# Side-chain changes in a nanobody against a bacterial phage-related protein

The target is a bacterial phage-related protein: MPRARRPLVWISRSKKVFDRFPDEVQVAMGRALVLVQEGAREIPSAKPLAQGILKGLGVVELIEDFDGDTYRTVYTAKIGSVVAILHAFKKKSTSGIATPQHEIRLIRDRYRAAVRLYSDKANRHRR

The starting binder is a nanobody, numbered sequentially along its chain: EVQLVESGGGLVQAGGSLGLSCSASGLIVSDNTMGWYRQAPGKQREFVARILRDGDTQYADTVKGRFTISRDNAKNTVYLQMNSLKPEDTAVYYCSSLNRPHEKYWGQGTLVTVSS

The predicted pose of the binder on its target:
Amino acid sequence: MPRARRPLVWISRSKKVFDRFPDEVQVAMGRALVLVQEGAREIPSAKPLAQGILKGLGVVELIEDFDGDTYRTVYTAKIGSVVAILHAFKKKSTSGIATPQHEIRLIRDRYRAAVRLYSDKANRHRR
Amino acid sequence: EVQLVESGGGLVQAGGSLGLSCSASGLIVSDNTMGWYRQAPGKQREFVARILRDGDTQYADTVKGRFTISRDNAKNTVYLQMNSLKPEDTAVYYCSSLNRPHEKYWGQGTLVTVSS
Repeated sequence: MPRARRPLVWISRSKKVFDRFPDEVQVAMGRALVLVQEGAREIPSAKPLAQGILKGLGVVELIEDFDGDTYRTVYTAKIGSVVAILHAFKKKSTSGIATPQHEIRLIRDRYRAAVRLYSDKANRHRR
Repeated sequence: EVQLVESGGGLVQAGGSLGLSCSASGLIVSDNTMGWYRQAPGKQREFVARILRDGDTQYADTVKGRFTISRDNAKNTVYLQMNSLKPEDTAVYYCSSLNRPHEKYWGQGTLVTVSS
């Protein structure tokens, strides 16, 4: 029996960008996201993203390499009862170690938007 | 049950044209990313073209300008128009659908042979 799954919610343009990843990347990341939705402890290709202003927010990135490029999808499971997808982006191959600062700021802004929309306090107002 | 059925393959001379069709059942083509892949003998299956839910299209570099993907939502059918065919285009062509982030379906394939 599959476990109950928390809904995925896509913040801003994150779904439009994710939908443009190669199909193979979407399949691999989608399988990982199902595990997140089910509350699994170990998520393949997932790494905490605690860089700078993201410290302590419970933000995680999924990373997939495909055809010489690196694809990343950034989520949090710590807002209300949802899995919030905050950002998706492609990084050209090789070098890139740290997530660029403009991406970090974008992720933080979307984290705050997700809190406004999906926190437990927001859910109470909707009842 | 999802089914994808390709048709239109065959033998064509280099420089010629051929249109492939993919008839879908069990899903709605406009709700999915639909695509074409191909596999030549002894090689890995490779991406050819796809059409996203919003109608945006993308192509492999090797086919840009020669191939066109399209769909007819009323017939629930996806097409691949192939022009200026080369012997290197010889392959089994597969229709595919990406339903939700993690569900991928494949047709059984249609053979295209391009003779010199």

None of these binders has been made or assayed, and all structures and binding effects are predictions.

1. K104R is likely to be about neutral for binding, relative to the starting design. In the binder's CDR3 loop, K104 lies against target D23 and forms a salt bridge with it. Arginine pairs instead with target E24 and touches V27. One acidic partner is exchanged for its neighbor, which may explain the even result. The starting design remains the reference, the best design so far and the one on which the next variant is built.

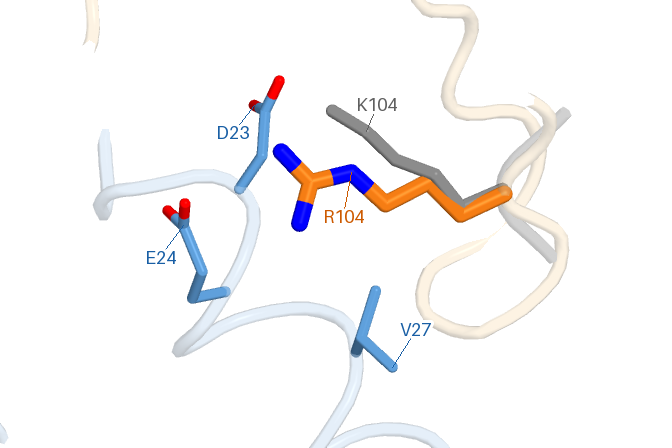
K104R beside target D23, E24 and V27, with the old side chain in gray, the new one in orange and target residues in blue. In every panel, a dashed line is a polar contact in that particular model; the text follows the consensus of the predictions, so the two can differ.

2. When introduced into this binder, L52F is predicted to impair binding severely. L52, in CDR2, rests against target R20, whose long side chain offers a nonpolar surface as well as a charged tip. With phenylalanine, the binder has no reliable placement on the target, so its new contacts are unknown. Both residues are hydrophobic, which suggests that the difficulty lies in the size or shape of the ring. The reference keeps L52.

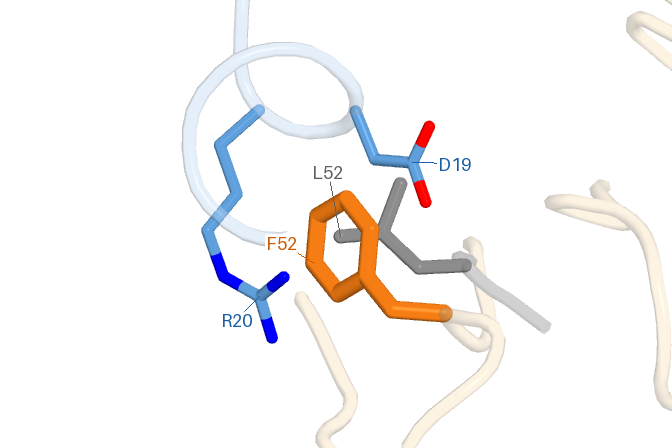
L52F near target D19 and R20.

3. The predicted outcome of H102R+K104R is a greatly destabilized complex. In the reference, CDR3 residue H102 lies against target G30, R31 and V34, while binder K104 pairs with target D23. The variant yields no trustworthy bound structure. Since K104R alone is about neutral, suspicion falls on H102R or on the combination. An arginine near target R31 could be repelled in this version of the loop, although that is only an inference. Neither change is kept.

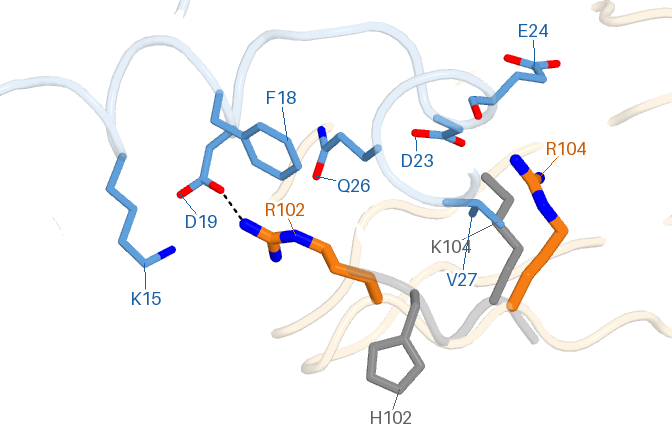
H102R+K104R with target K15, F18, D19, D23, E24, Q26 and V27.

4. Relative to the reference, L98T is predicted to strongly disfavor complex formation. L98, in CDR3, fits against D23 and Q26 on a target helix. Threonine is shorter, more polar and branched close to the backbone, so it may fail to cover the same surface. The modelled complex is too uncertain to confirm this, and L98 stays.

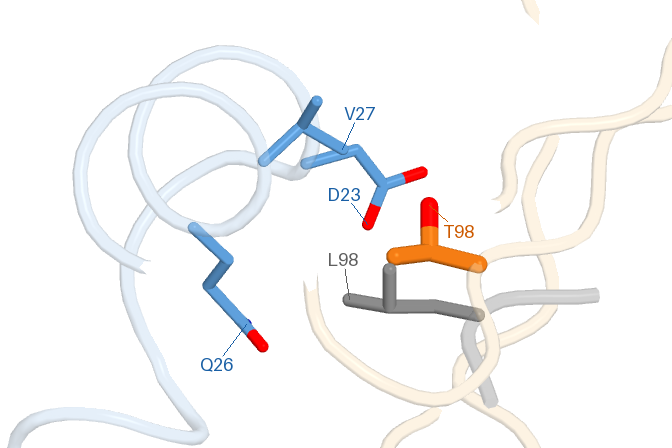
L98T beside target D23, Q26 and V27.

5. The binder bearing P101F is predicted to stick to the target far better than the reference. P101, in CDR3, touches target F18 and makes a backbone-to-backbone hydrogen bond with target V27. F101 itself has no lasting contact with the target, but its neighbor H102 leaves target R31 and gains contact with F18. The benefit may therefore be indirect: proline restricts the backbone, and replacing it could let the loop settle differently. The contacts alone do not explain so large a gain. P101F is carried forward in the new reference.

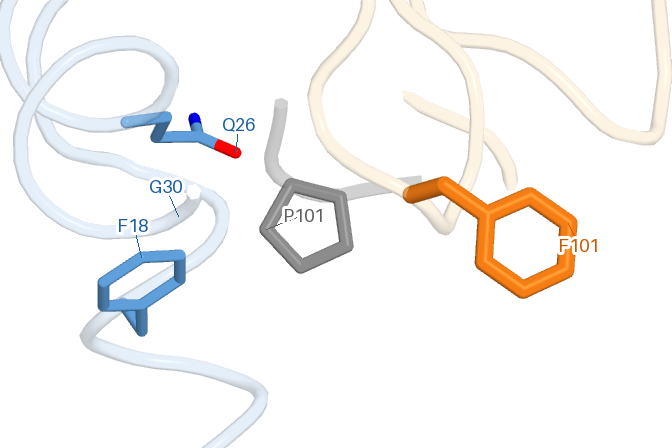
P101F with target F18, Q26 and G30.

6. S96N is likely to be detrimental to binding, relative to the new reference. S96, at the base of CDR3, only grazes target D23, and asparagine does no more. Elsewhere, binder K104 gains contact with target V27, while the binder's framework residue Y37 loses its hydrogen bond to D23. The larger side chain may disturb the polar groups around this aspartate without supplying a useful interaction of its own. S96 is retained.

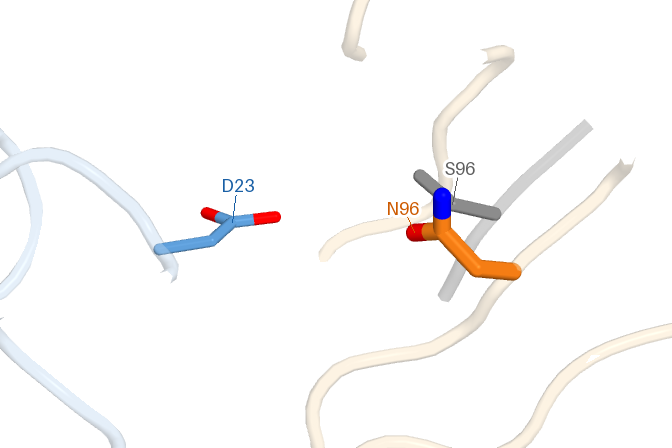
S96N next to target D23.

7. When introduced into the binder that now carries F101, K104R has almost no predicted effect on binding. The salt bridge again moves from target D23 to E24, and this time the arginine lies against both acids. As on the starting loop, either pairing appears to serve about equally well. The reference keeps K104.

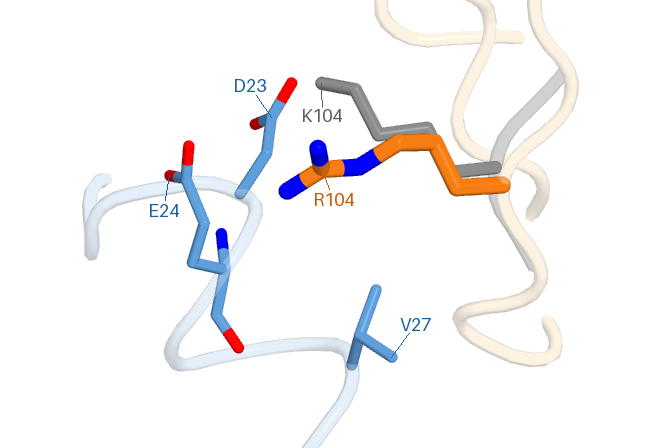
K104R in the F101 binder, with target D23, E24 and V27.

8. The computed effect of R50Y+D56S is a large destabilization of the complex. Both positions are in CDR2. R50 hydrogen-bonds to the backbone of target R20 and F21, leans on R20 and forms a salt bridge with D23, while binder D56 pairs with the charge of target R20. Tyrosine and serine are uncharged and cannot replace those salt bridges. The variant has no dependable binding geometry, and the loss cannot be divided between the two changes. Both are discarded.

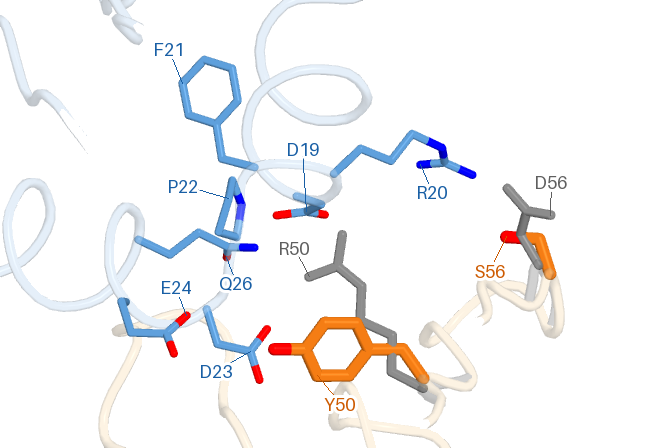
R50Y+D56S overlaid on the reference's bound position, with target residues including R20, F21 and D23.

9. Relative to the reference, S30R+H102Y seems in the predictions to leave complex formation essentially unaffected. Binder position 30, in CDR1, makes no persistent contact as either serine or arginine. In CDR3, tyrosine preserves the histidine's contacts with target F18 and G30 and also reaches Q26, but binder Y37 loses its hydrogen bond to target D23. The added surface and the lost bond may offset each other. Neither change is adopted.

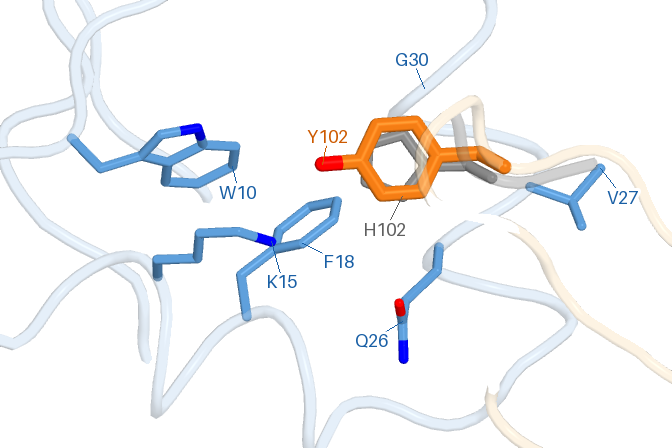
H102Y among target residues including F18, Q26 and G30.

10. The binder bearing S96H is expected to hold the target less well than the reference. Histidine presses against target D23, which serine scarcely reaches. At the same time, binder K104 loses both its packing and its salt bridge with D23 and meets target V27 instead. As with S96N, a larger residue at position 96 seems to displace an existing partner of the aspartate, so closer contact need not be an advantage. S96 stays.

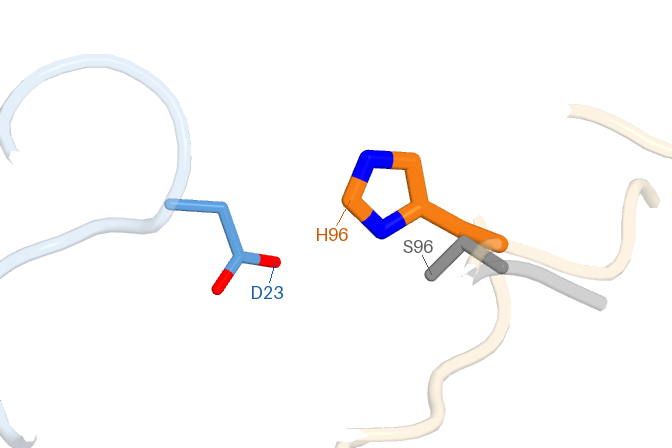
S96H next to target D23.

11. L52D+D56E is likely to be highly detrimental to binding, relative to the reference. Binder L52 normally lies along target R20, while D54 and D56 of the same loop form salt bridges with it. In the variant, neither D52 nor E56 holds a stable contact, and the unchanged D54 loses its salt bridge too. Adding an acid near an arginine might look helpful, but here it probably removes a nonpolar support and crowds like charges within CDR2. The longer reach of E56 may also contribute. Both changes are dropped.

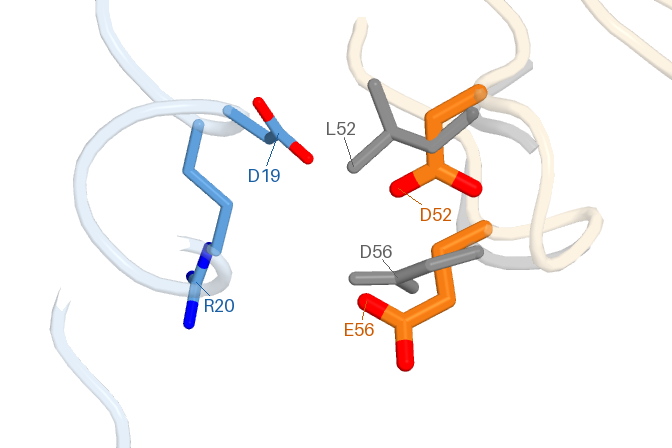
L52D+D56E near target D19 and R20.

12. When introduced alone, R50F is predicted to weaken binding greatly. Phenylalanine has neither the donors with which R50 bonds to the backbone of target R20 and F21 nor the charge with which it pairs with D23. No convincing bound arrangement emerges. Because binder D56 is intact here, the result suggests that losing R50 could be enough to account for the outcome of R50Y+D56S. The reference retains R50.

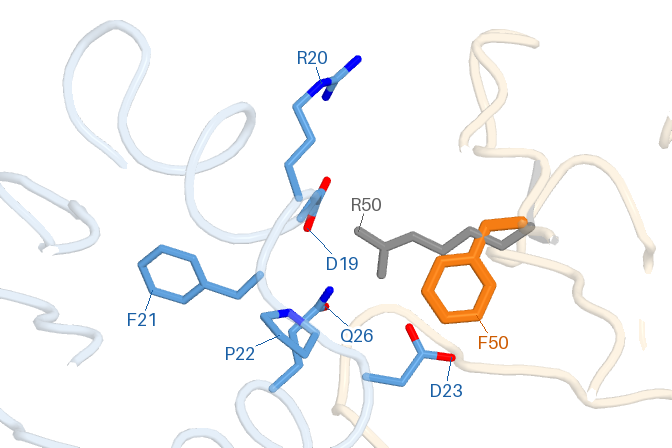
R50F superimposed on the reference's bound position, with target residues including R20, F21 and D23.

13. The predicted outcome of H102R+K104L is a more stable complex. R102 keeps the histidine's contacts with target F18 and G30, adds packing and a hydrogen bond with Q26, and forms a salt bridge with D19. These gains appear to outweigh its closeness to the positive target K15. L104 gives up the lysine's salt bridge but still lies against target D23 and now meets V27, a suitable nonpolar partner. Neither change can be credited alone. The contrast with H102R+K104R suggests that context matters for R102, since that variant has both P101 and a different residue at 104. H102R+K104L joins P101F in the new reference.

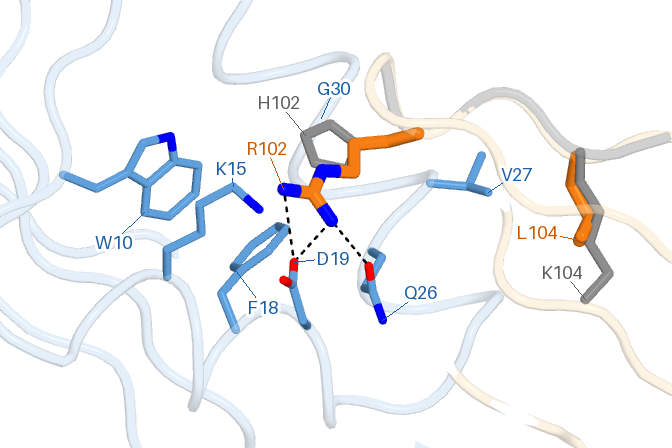
H102R+K104L among target residues including K15, F18, D19, Q26, V27 and G30.

14. Relative to this reference, T33I is predicted to disfavor complex formation. T33, in CDR1, only brushes target D23. Isoleucine sits against target D19, and binder R50 gains contact with target R20. These additions do not readily explain the loss. One possibility is that a nonpolar group is poorly suited beside D19, a charged residue that pairs with binder R53 and R102 in the reference. T33 is kept.

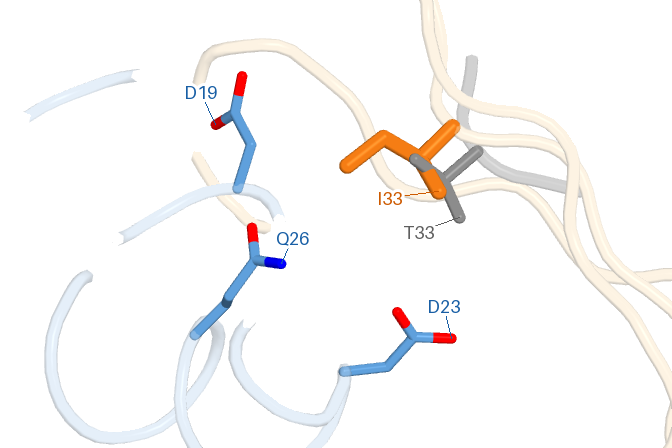
T33I with target D19, D23 and Q26.

15. The binder bearing D54V+L98Y is expected to stick to the target far worse than the reference. Valine removes the charge with which D54 engages target R20, and tyrosine puts a bulky ring where L98 fits against target D23 and Q26. Either could be damaging. The variant cannot be positioned on the target with any certainty, so the causes remain unresolved, and the reference stands.

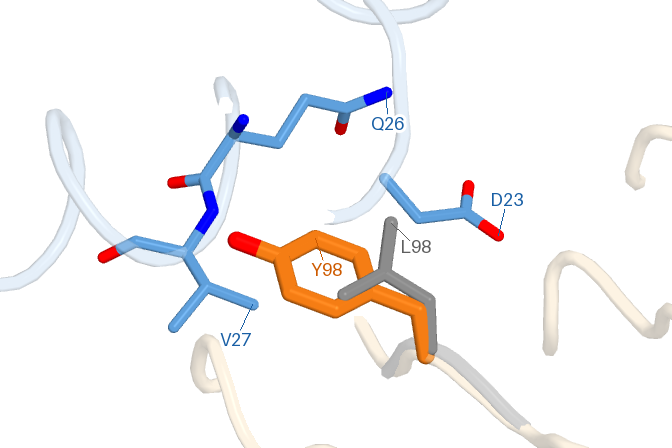
L98Y overlaid on the reference's bound position, beside target D23, Q26 and V27.

16. L52Y+L98T is likely to be very harmful to binding, compared with the reference. It replaces both the leucine against target R20 and the leucine against target D23 and Q26, and leaves no well-defined complex. This agrees with the separate results for L52F and L98T. The remodelled CDR3 apparently cannot compensate for a ring at position 52 combined with a short polar residue at 98. Both leucines stay.

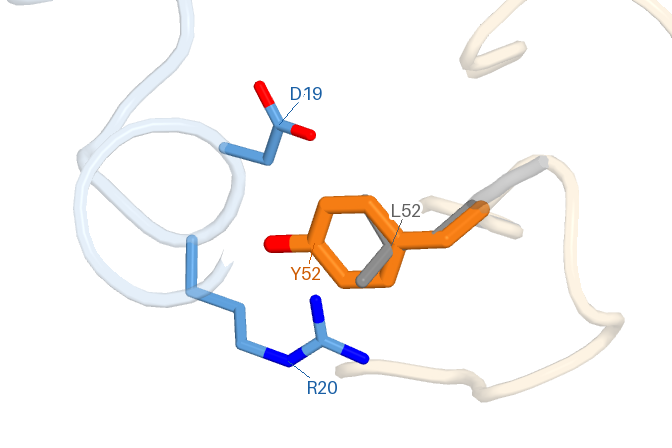
L52Y superimposed on the reference's bound position, near target D19 and R20.

17. When introduced together, R53N+L98G is predicted to impair binding severely. R53, in CDR2, sits close to the like charge of target K15 but also forms a salt bridge with D19, so asparagine removes an attraction along with a possible repulsion. Glycine deletes the side chain that covers target D23 and Q26. The new contacts cannot be read reliably. Given L98T, the loss of L98 is a plausible cause, and the effect of R53N alone is unknown. Neither change is kept.

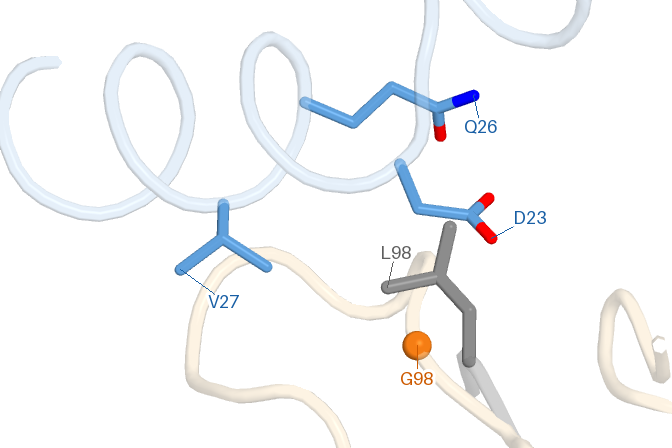
L98G beside target D23, Q26 and V27.

18. The computed outcome of T33S is a complex of about unchanged stability. Serine, like threonine, makes only glancing contact with target D23. Binder R50 gains contact with target R20, while binder R53 loses its salt bridge with target D19, and these shifts may balance. Taken with T33I, this suggests that a small polar residue suits position 33. The reference is unchanged.

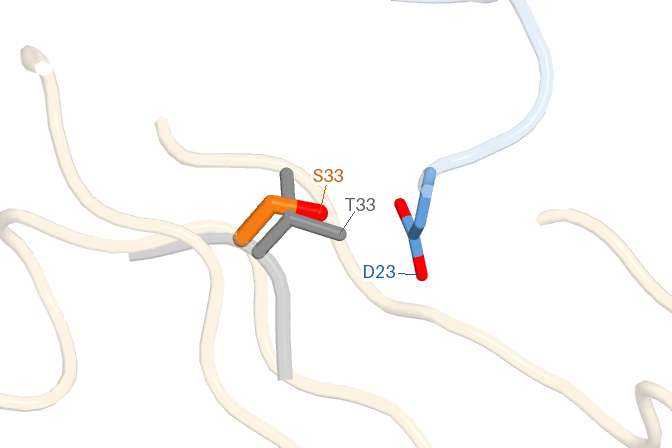
T33S next to target D23.

The best design overall carries P101F+H102R+K104L. Its interface is modelled with confidence, and it is predicted to bind far better than the starting nanobody.

Its sequence is: EVQLVESGGGLVQAGGSLGLSCSASGLIVSDNTMGWYRQAPGKQREFVARILRDGDTQYADTVKGRFTISRDNAKNTVYLQMNSLKPEDTAVYYCSSLNRFRELYWGQGTLVTVSS

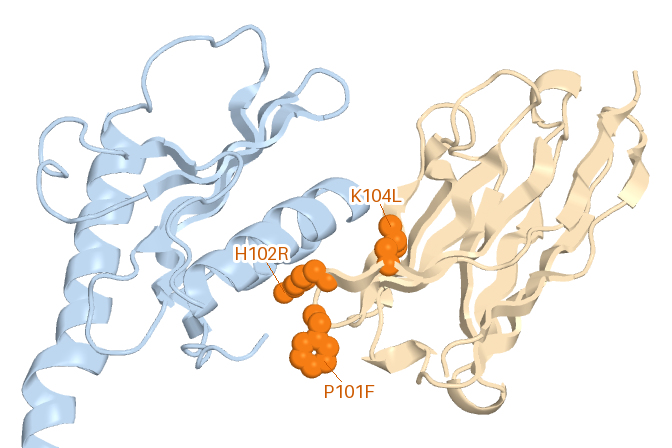
The whole final complex, with the target in pale blue, the binder in pale orange and the side chains changed by P101F+H102R+K104L as orange spheres.

The predictions favor a binder that surrounds target R20 and D23 with complementary charges and closely fitting aliphatic side chains. Target R20 is served by the acids D54 and D56 and by L52. Target D23 takes a hydrogen bond from Y37, nonpolar cover from L98 and a salt bridge from R50, which also bonds to the nearby target backbone.

In CDR3, the predictions favor phenylalanine over proline at 101, perhaps for its influence on the loop. On that background they favor arginine at 102, reaching target F18, D19, Q26 and G30, together with leucine at 104 against target D23 and V27. Binder positions 33 and 96 are best kept small and polar.

They disfavor aromatic rings at binder positions 50 and 52, larger residues at 96 and isoleucine at 33. Every variant that replaces L98 is predicted to bind far worse. The same holds for those that alter D54 or D56, although neither acid is changed alone, so the cautious course is to preserve the whole group around target R20.